# Substitutions in a nanobody against an archaeal type III secretion system chaperone

The target is a type III secretion system chaperone from Archaea, or possibly one domain of it.

Target sequence: MLTLSIVDHIASLLDSVDIKYTREDNVLMMRWKTDHFEDLKIKIVTNKDESWAYIVAPFTNFYEVEETKRMKLAYDMLKESWKANGVKFAIDDDDDIIVIAETNDTDLTGEEVRTLVGHVVHACDTLWEIYPA

Starting nanobody, numbered sequentially rather than by an antibody scheme: QVQLVESGGGSVQPGESLRLSCQASGRSVSELIMAWYRQAPGKQRELVARIYKGGGTRYGDSAWGRFTISRDNTRNTVYLQMTSLNVEDTAVYYCNGRLKNEAYPGDAVDYWGRGTQVTVSS

This is the structural model for those sequences.
């Protein structure tokens, strides 16, 4: 009679494709080594009613970027979002720069979750490349 | 549970300076996005200044160049230094602390002080 939450379901999918994660409450955390990151942190979270899952890599706050470089960064993020598959660059309600993929498909497979995570990982390396030096 | 207490409001003449303080309890101000908002009679509440956890700052249009937000982690206090005050700055000033909900993106908890009155008149 127990109904799995979307987070419980996604956790089982990560297990099914041997992706390592940790969990605290309704947050799943993964760590990745990429071309540009030694320890890229990616989390999976939901909205309140669990109708959506989000694969998110949070970065620094937009207002911690040097003021004269903010417009170019924002512009480049928009252009890269156009090119990216299944992932976007955004500034959230707290003005944090994020890379995010989203899904409302509660029947997705482990391979589909792996694909979404892959989109986020790749976009994070793109963000590193456009981030002001 | 976070509590925010503003102080430093009062009456001043145009051109004078005033410093508001917001003392927090329950959490460190370093764990929160701290901000000052104001509301003048007949107007909507508007952002005056915000300070992010990493020290970045954002100012509302009316405050730019004249007001400075700062944070003192030792005293667990956020300040708003206001200079070159004019009658249009008359408002109730509110301290805000925002705690991000790590489990539900876009869902944060806002804590509000009761406000402190600033009146600028000749």

All structures and binding effects below are computed, and experiments might show something different.

## Step 1: Y52→Q/E102→W

Predicted binding is weaker with Y52→Q/E102→W. In the parent, here the starting nanobody, Y52 of CDR2 lies against target N61, Y63 and D95 and hydrogen-bonds to D95, while E102 of CDR3 pairs with target K43. The variant cannot be placed reliably, so the loss of either interaction is only a possible cause.

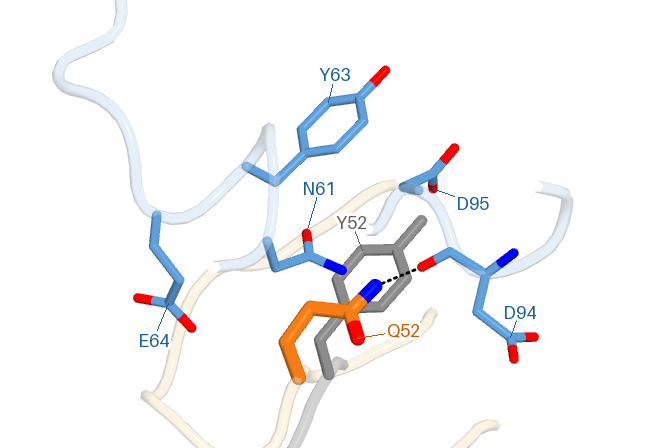
Y52→Q near target N61, Y63 and D95, with the old side chain gray, the new one orange and target residues blue. These views use one predicted model apiece and draw its polar contacts as dashes; the discussion ignores those that don't recur across predictions.

## Step 2: G56→L/Y104→F

G56→L/Y104→F makes predicted binding much weaker. The parent's G56, in CDR2, grazes target Y63 and E64; its Y104, in CDR3, hydrogen-bonds to target N26 and rests on N47 and K48. Added bulk or the missing hydroxyl could be responsible, but no dependable structure emerges.

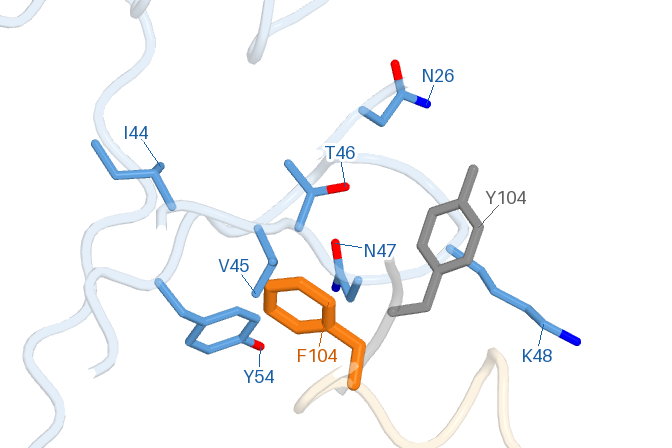
Y104→F, laid onto the parent's pose, near target N26, N47 and K48.

## Step 3: R58→K/G106→K/V109→E

With R58→K/G106→K/V109→E, predicted binding is stronger. In CDR2, K58 keeps arginine's contact with target Y63 and its salt bridge to D95. In CDR3, K106 reaches target Y54, E109 makes no lasting contact, and D107 loses its salt bridge to target K48. No single substitution can be credited, and all three pass into the new parent.

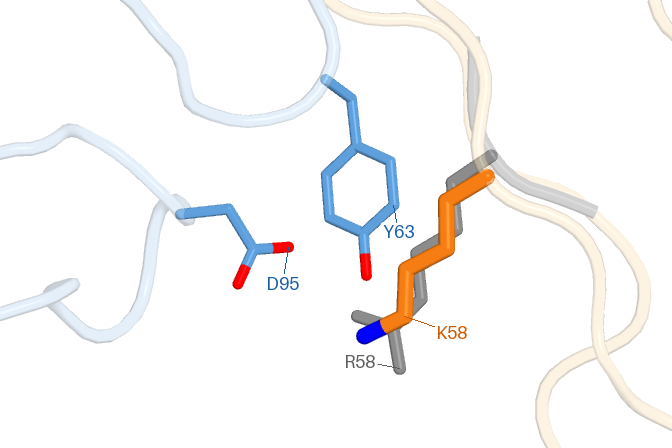
R58→K beside target Y63 and D95.

## Step 4: Y52→R

Y52→R greatly weakens predicted binding. Arginine hydrogen-bonds to target N61 but gives up tyrosine's contacts with Y63 and D95. Binder R50 and K58 both lose their salt bridges to target D95, and binder G54 its bond to target E64, while binder K106 approaches both like-charged K88 and acidic E102 on the target. A third positive charge seems to disrupt the arrangement around target D95.

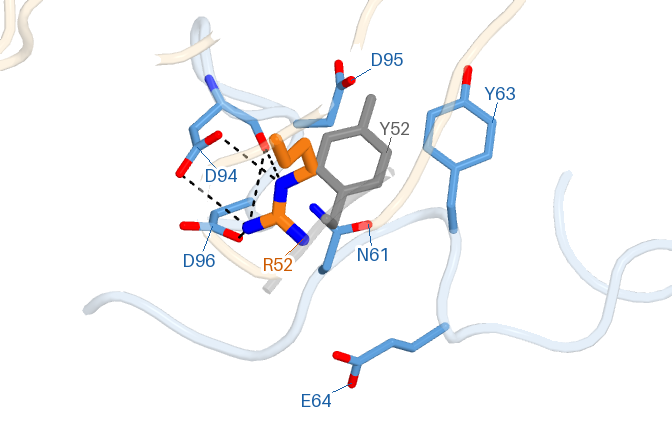
Y52→R among target N61, Y63, E64 and D95.

## Step 5: G55→A/K58→L

The CDR2 pair G55→A/K58→L gives much weaker predicted binding. Alanine, like glycine, only brushes target E64. Leucine still lies against target Y63 but has no charge to offer D95, which is the likelier cause, although alanine may also strain the loop.

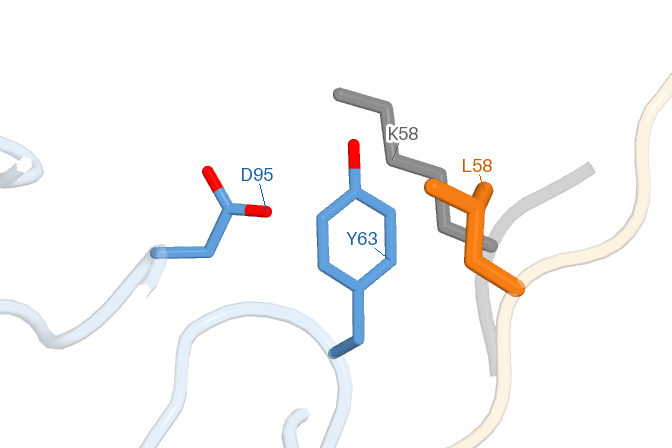
K58→L beside target Y63 and D95.

## Step 6: K58→R/D107→G

Predicted binding is much weaker after K58→R/D107→G. Arginine keeps lysine's partners, but glycine in CDR3 no longer touches target K48. Binder K100, Y104 and K106 also lose contacts with target D94, N26 and Y54, respectively, which suggests that a more flexible CDR3 sits less securely.

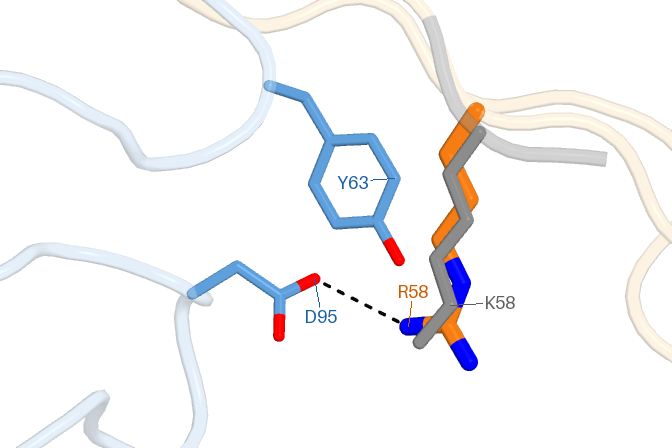
K58→R with target Y63 and D95.

## Step 7: G56→F

On its own, G56→F weakens predicted binding. The ring settles against target Y63 and E64, but binder G54 loses its hydrogen bond to E64. Salt bridges from binder K58 and R98 to target D95 and D94 also disappear, though binder K100 and K106 gain others. The bulk apparently displaces useful polar contacts.

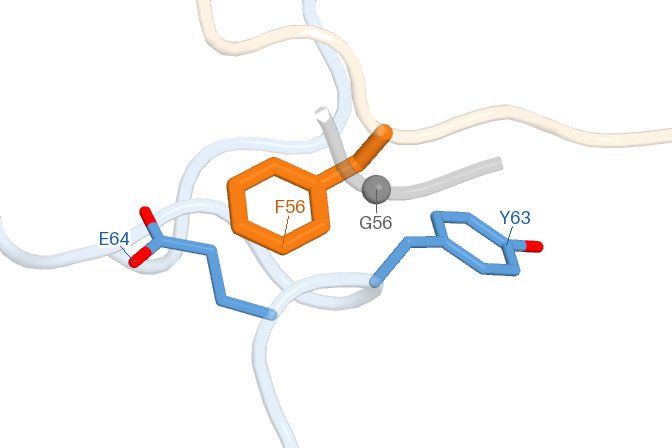
G56→F next to target Y63 and E64.

## Step 8: I33→L/G54→N

I33→L/G54→N, spanning CDR1 and CDR2, yields weaker predicted binding. Leucine preserves the contact with target D94, and asparagine hydrogen-bonds to target E64 as the glycine backbone did. Binder R98 and K100 gain polar contacts, but binder K58 trades its salt bridge with target D95 for a hydrogen bond to Y63, which may outweigh those gains.

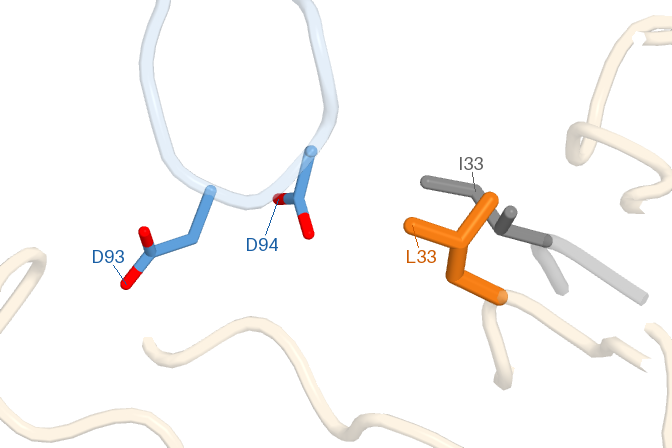
I33→L near target D93 and D94.

## Step 9: G56→K/K58→I/P105→S

Combining G56→K/K58→I/P105→S leaves predicted binding much weaker. Isoleucine cannot reproduce the salt bridge to target D95, and serine offers less nonpolar surface than the CDR3 proline that rests on target V45. The variant's position on the target is uncertain, so these explanations remain conjecture.

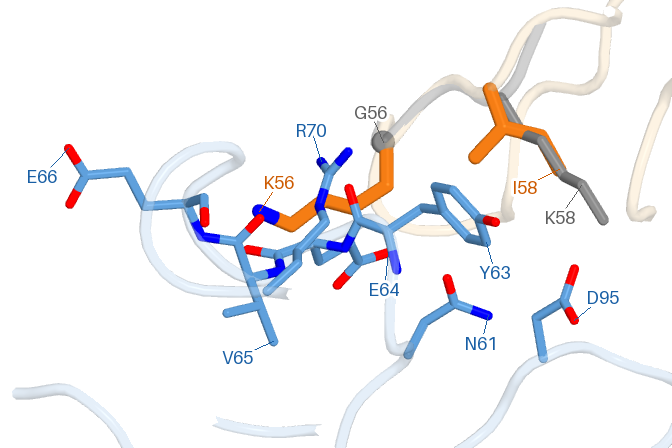
G56→K/K58→I, laid onto the parent's pose, near target Y63, E64 and D95.

## Step 10: P105→I

P105→I strengthens predicted binding. Isoleucine retains the contact with target V45, extends to Y54 and forms a backbone-to-backbone hydrogen bond with T46. Proline lacks an amide hydrogen, so replacing it plausibly supplies a backbone donor as well as a better hydrophobic fit. Binder K100 also gains a salt bridge to target D94. This variant becomes the parent.

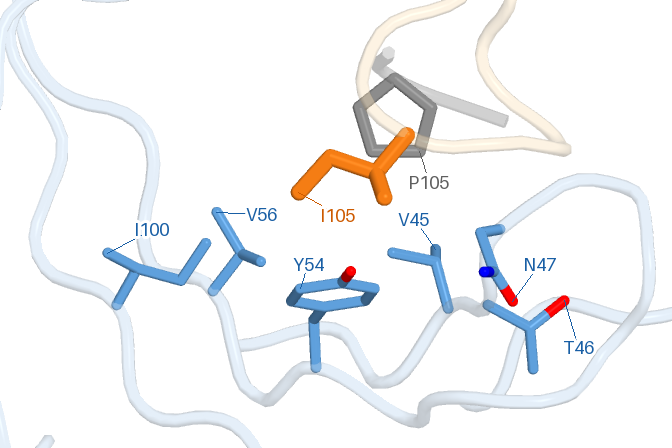
P105→I among target V45, T46, Y54 and I100.

## Step 11: Y52→N/G54→M/R98→W

Predicted binding is weaker for Y52→N/G54→M/R98→W. Asparagine keeps a hydrogen bond to target D95 without the ring's packing, methionine touches target N61 and E64 without the backbone bond, and tryptophan in CDR3 covers target D93 and D94 without a salt bridge. Binder K53 picks up target D94, but binder K58 loses both partners. The new contacts apparently fail to compensate.

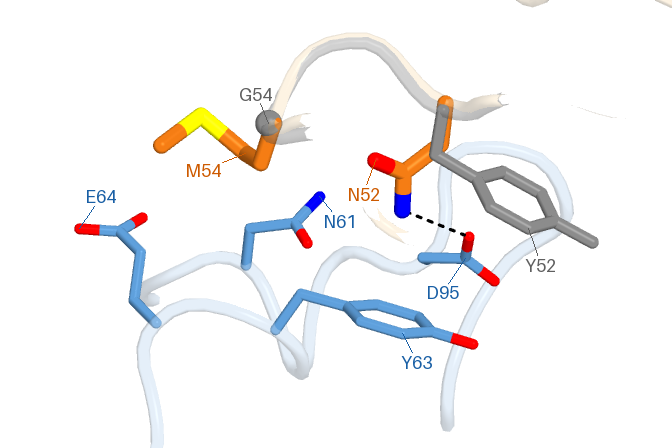
Y52→N/G54→M, with the parent laid onto the new pose, near target N61, Y63, E64 and D95.

## Step 12: Y104→S/I105→P

Y104→S/I105→P sharply weakens predicted binding. Serine removes the ring that lies on target N47 and K48, and proline reverses the favorable change of step 10. Both may contribute, although the complex is too uncertain to show how.

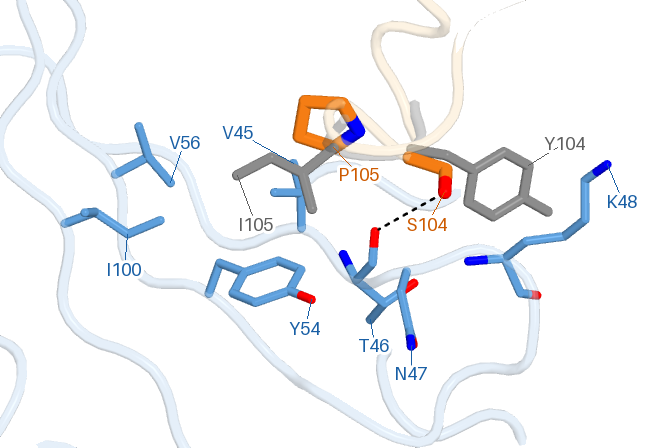
Y104→S/I105→P near target V45, T46, N47 and K48.

## Step 13: S28→A

S28→A leaves predicted binding essentially unchanged. Neither residue at this CDR1 position makes a persistent contact with the target, and the parent keeps serine.

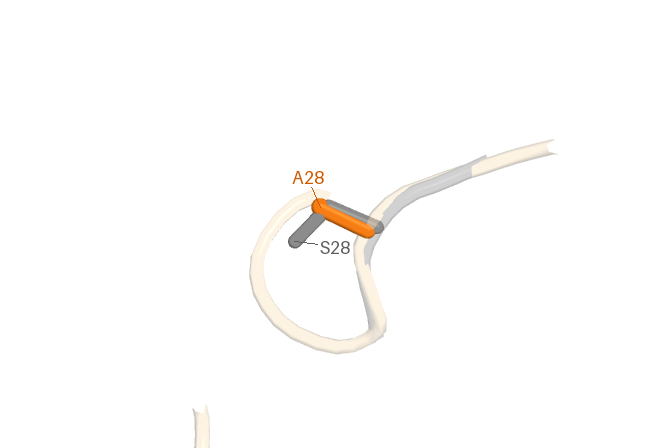
S28→A, with no target residue close enough to draw.

## Step 14: R50→L/Y104→F

With R50→L/Y104→F, predicted binding is much weaker. Leucine in CDR2 forfeits arginine's salt bridge to target D95. Phenylalanine stays on target N47 and K48 but lacks the hydroxyl to bond with N26. Each substitution removes a polar interaction, and their costs cannot be separated.

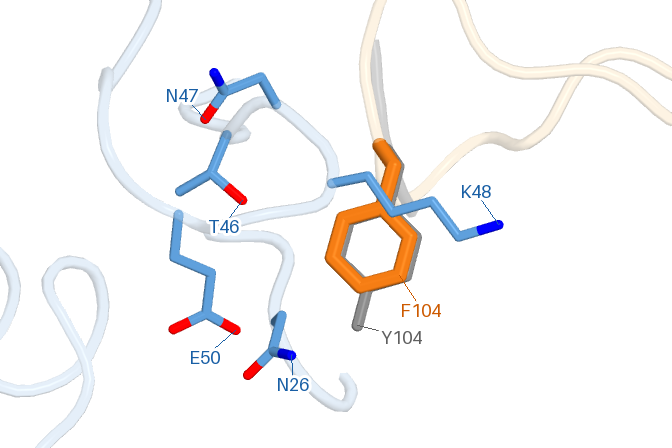
Y104→F beside target N26, N47 and K48.

## Step 15: Y104→W/I105→E

Y104→W/I105→E results in much weaker predicted binding. No reliable structure is available to explain it. Glutamate would bring a charge to the largely nonpolar patch at target V45 and Y54, and tryptophan may be too large for tyrosine's place.

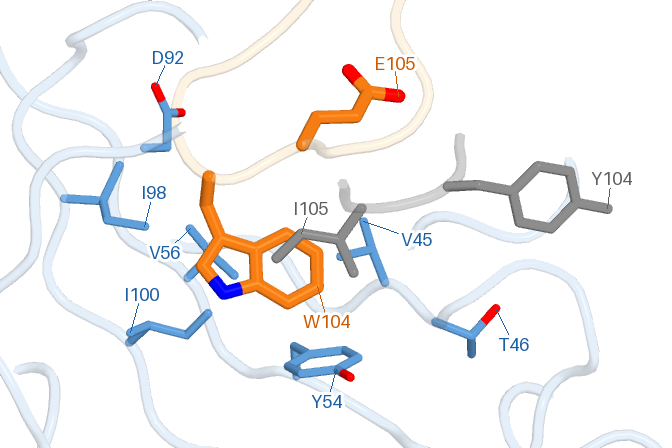
Y104→W/I105→E, laid onto the parent's pose, near target V45, Y54 and I100.

## Step 16: G54→A

Predicted binding stays about the same with G54→A. A packing contact with target E64 replaces the backbone hydrogen bond, seemingly an even exchange. The parent retains glycine.

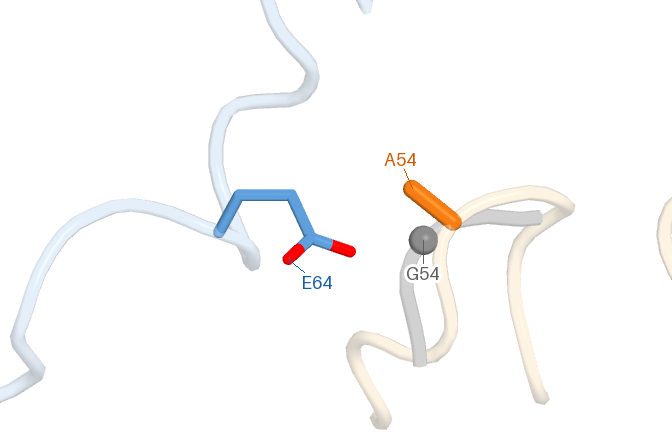
G54→A next to target E64.

## Step 17: A103→N/K106→G

The CDR3 pair A103→N/K106→G gives stronger predicted binding. Alanine only skims target N26, V27, V45 and T46, whereas asparagine rests against D25. Lysine's contact with target Y54 is by now marginal, and the restored glycine grazes target D93. Binder I105 gains packing with target T46 and I100, suggesting that the loop seats more closely. Either substitution could be responsible, and both are carried forward.

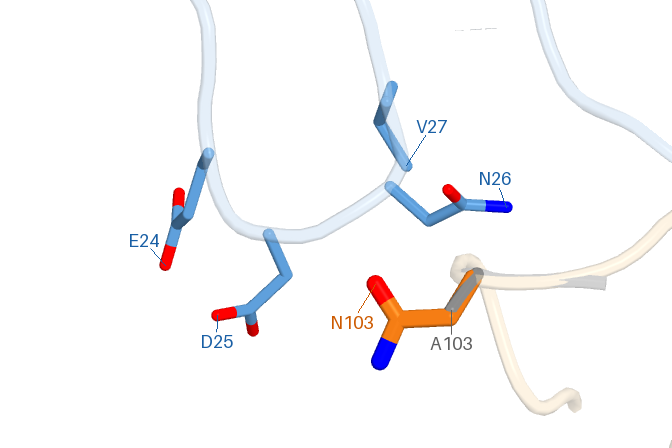
A103→N near target E24, D25, N26 and V27.

## Step 18: K58→H/I105→H

K58→H/I105→H weakens predicted binding. Binder H58 touches and hydrogen-bonds to target Y63 but, probably being neutral, forms no salt bridge with D95. Binder H105 keeps the backbone bond to target T46 and the contact with Y54, while losing packing against V45, T46, N47 and I100. Either loss may account for the result.

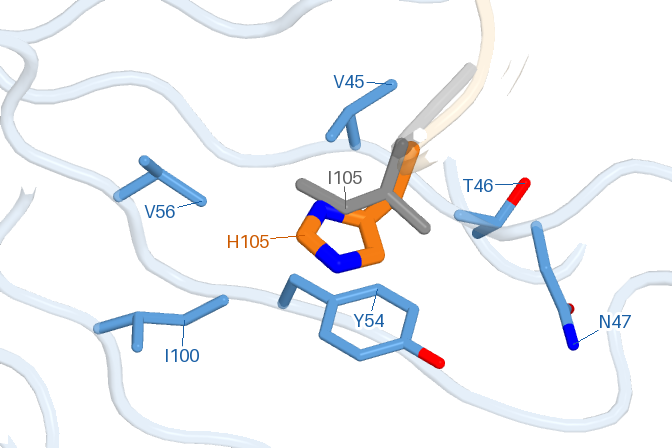
I105→H among target V45, T46, Y54 and I100.

## The resulting design: R58→K/A103→N/P105→I/V109→E

The best design comes from step 17, and its predicted binding is much stronger than that of the starting nanobody, with a confidently modelled interface.

Final sequence: QVQLVESGGGSVQPGESLRLSCQASGRSVSELIMAWYRQAPGKQRELVARIYKGGGTKYGDSAWGRFTISRDNTRNTVYLQMTSLNVEDTAVYYCNGRLKNENYIGDAEDYWGRGTQVTVSS

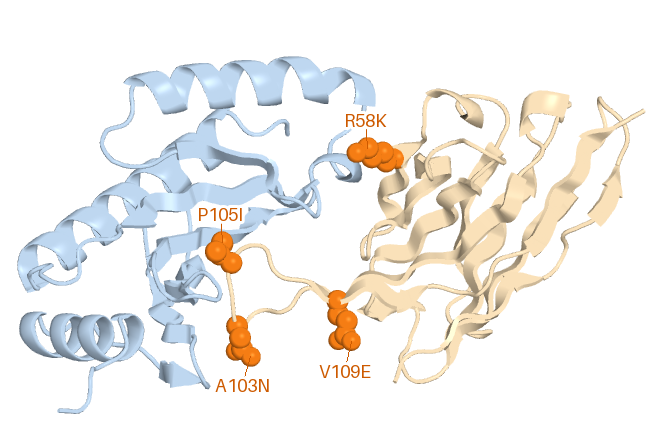
The final complex, with the target pale blue, the binder pale orange and side chains that differ from the start as orange spheres.

## What the predictions favor

The predictions favor positive side chains facing the target's acidic stretch from D92 to D96. Binder R50 and K58 pair with target D95, binder R98 with target D94, and binder K100 with target D92, D94 and D96. Every variant that loses a salt bridge to target D95 has weaker predicted binding, though other changes always accompany the loss. Charge alone is insufficient: at binder position 52, tyrosine, which both packs and hydrogen-bonds, is strongly preferred to arginine.

In the binder's CDR3, the clearest single gain is I105, a hydrophobic residue that covers target V45, Y54 and I100 while its backbone bonds to T46. Tyrosine appears preferred at binder position 104, although it is only ever replaced alongside other substitutions. Binder E102 and D107 complement target K43 and K48. The separate contributions of binder N103, E109 and lysine over arginine at 58 remain unresolved.

Small residues suit binder positions 54 to 56, whose backbones hydrogen-bond to target E64 in the final design; alanine is tolerated at 54. In the binder, the predictions argue against bulk at 56, uncharged residues at 50 and 58, and proline or polar side chains at 105.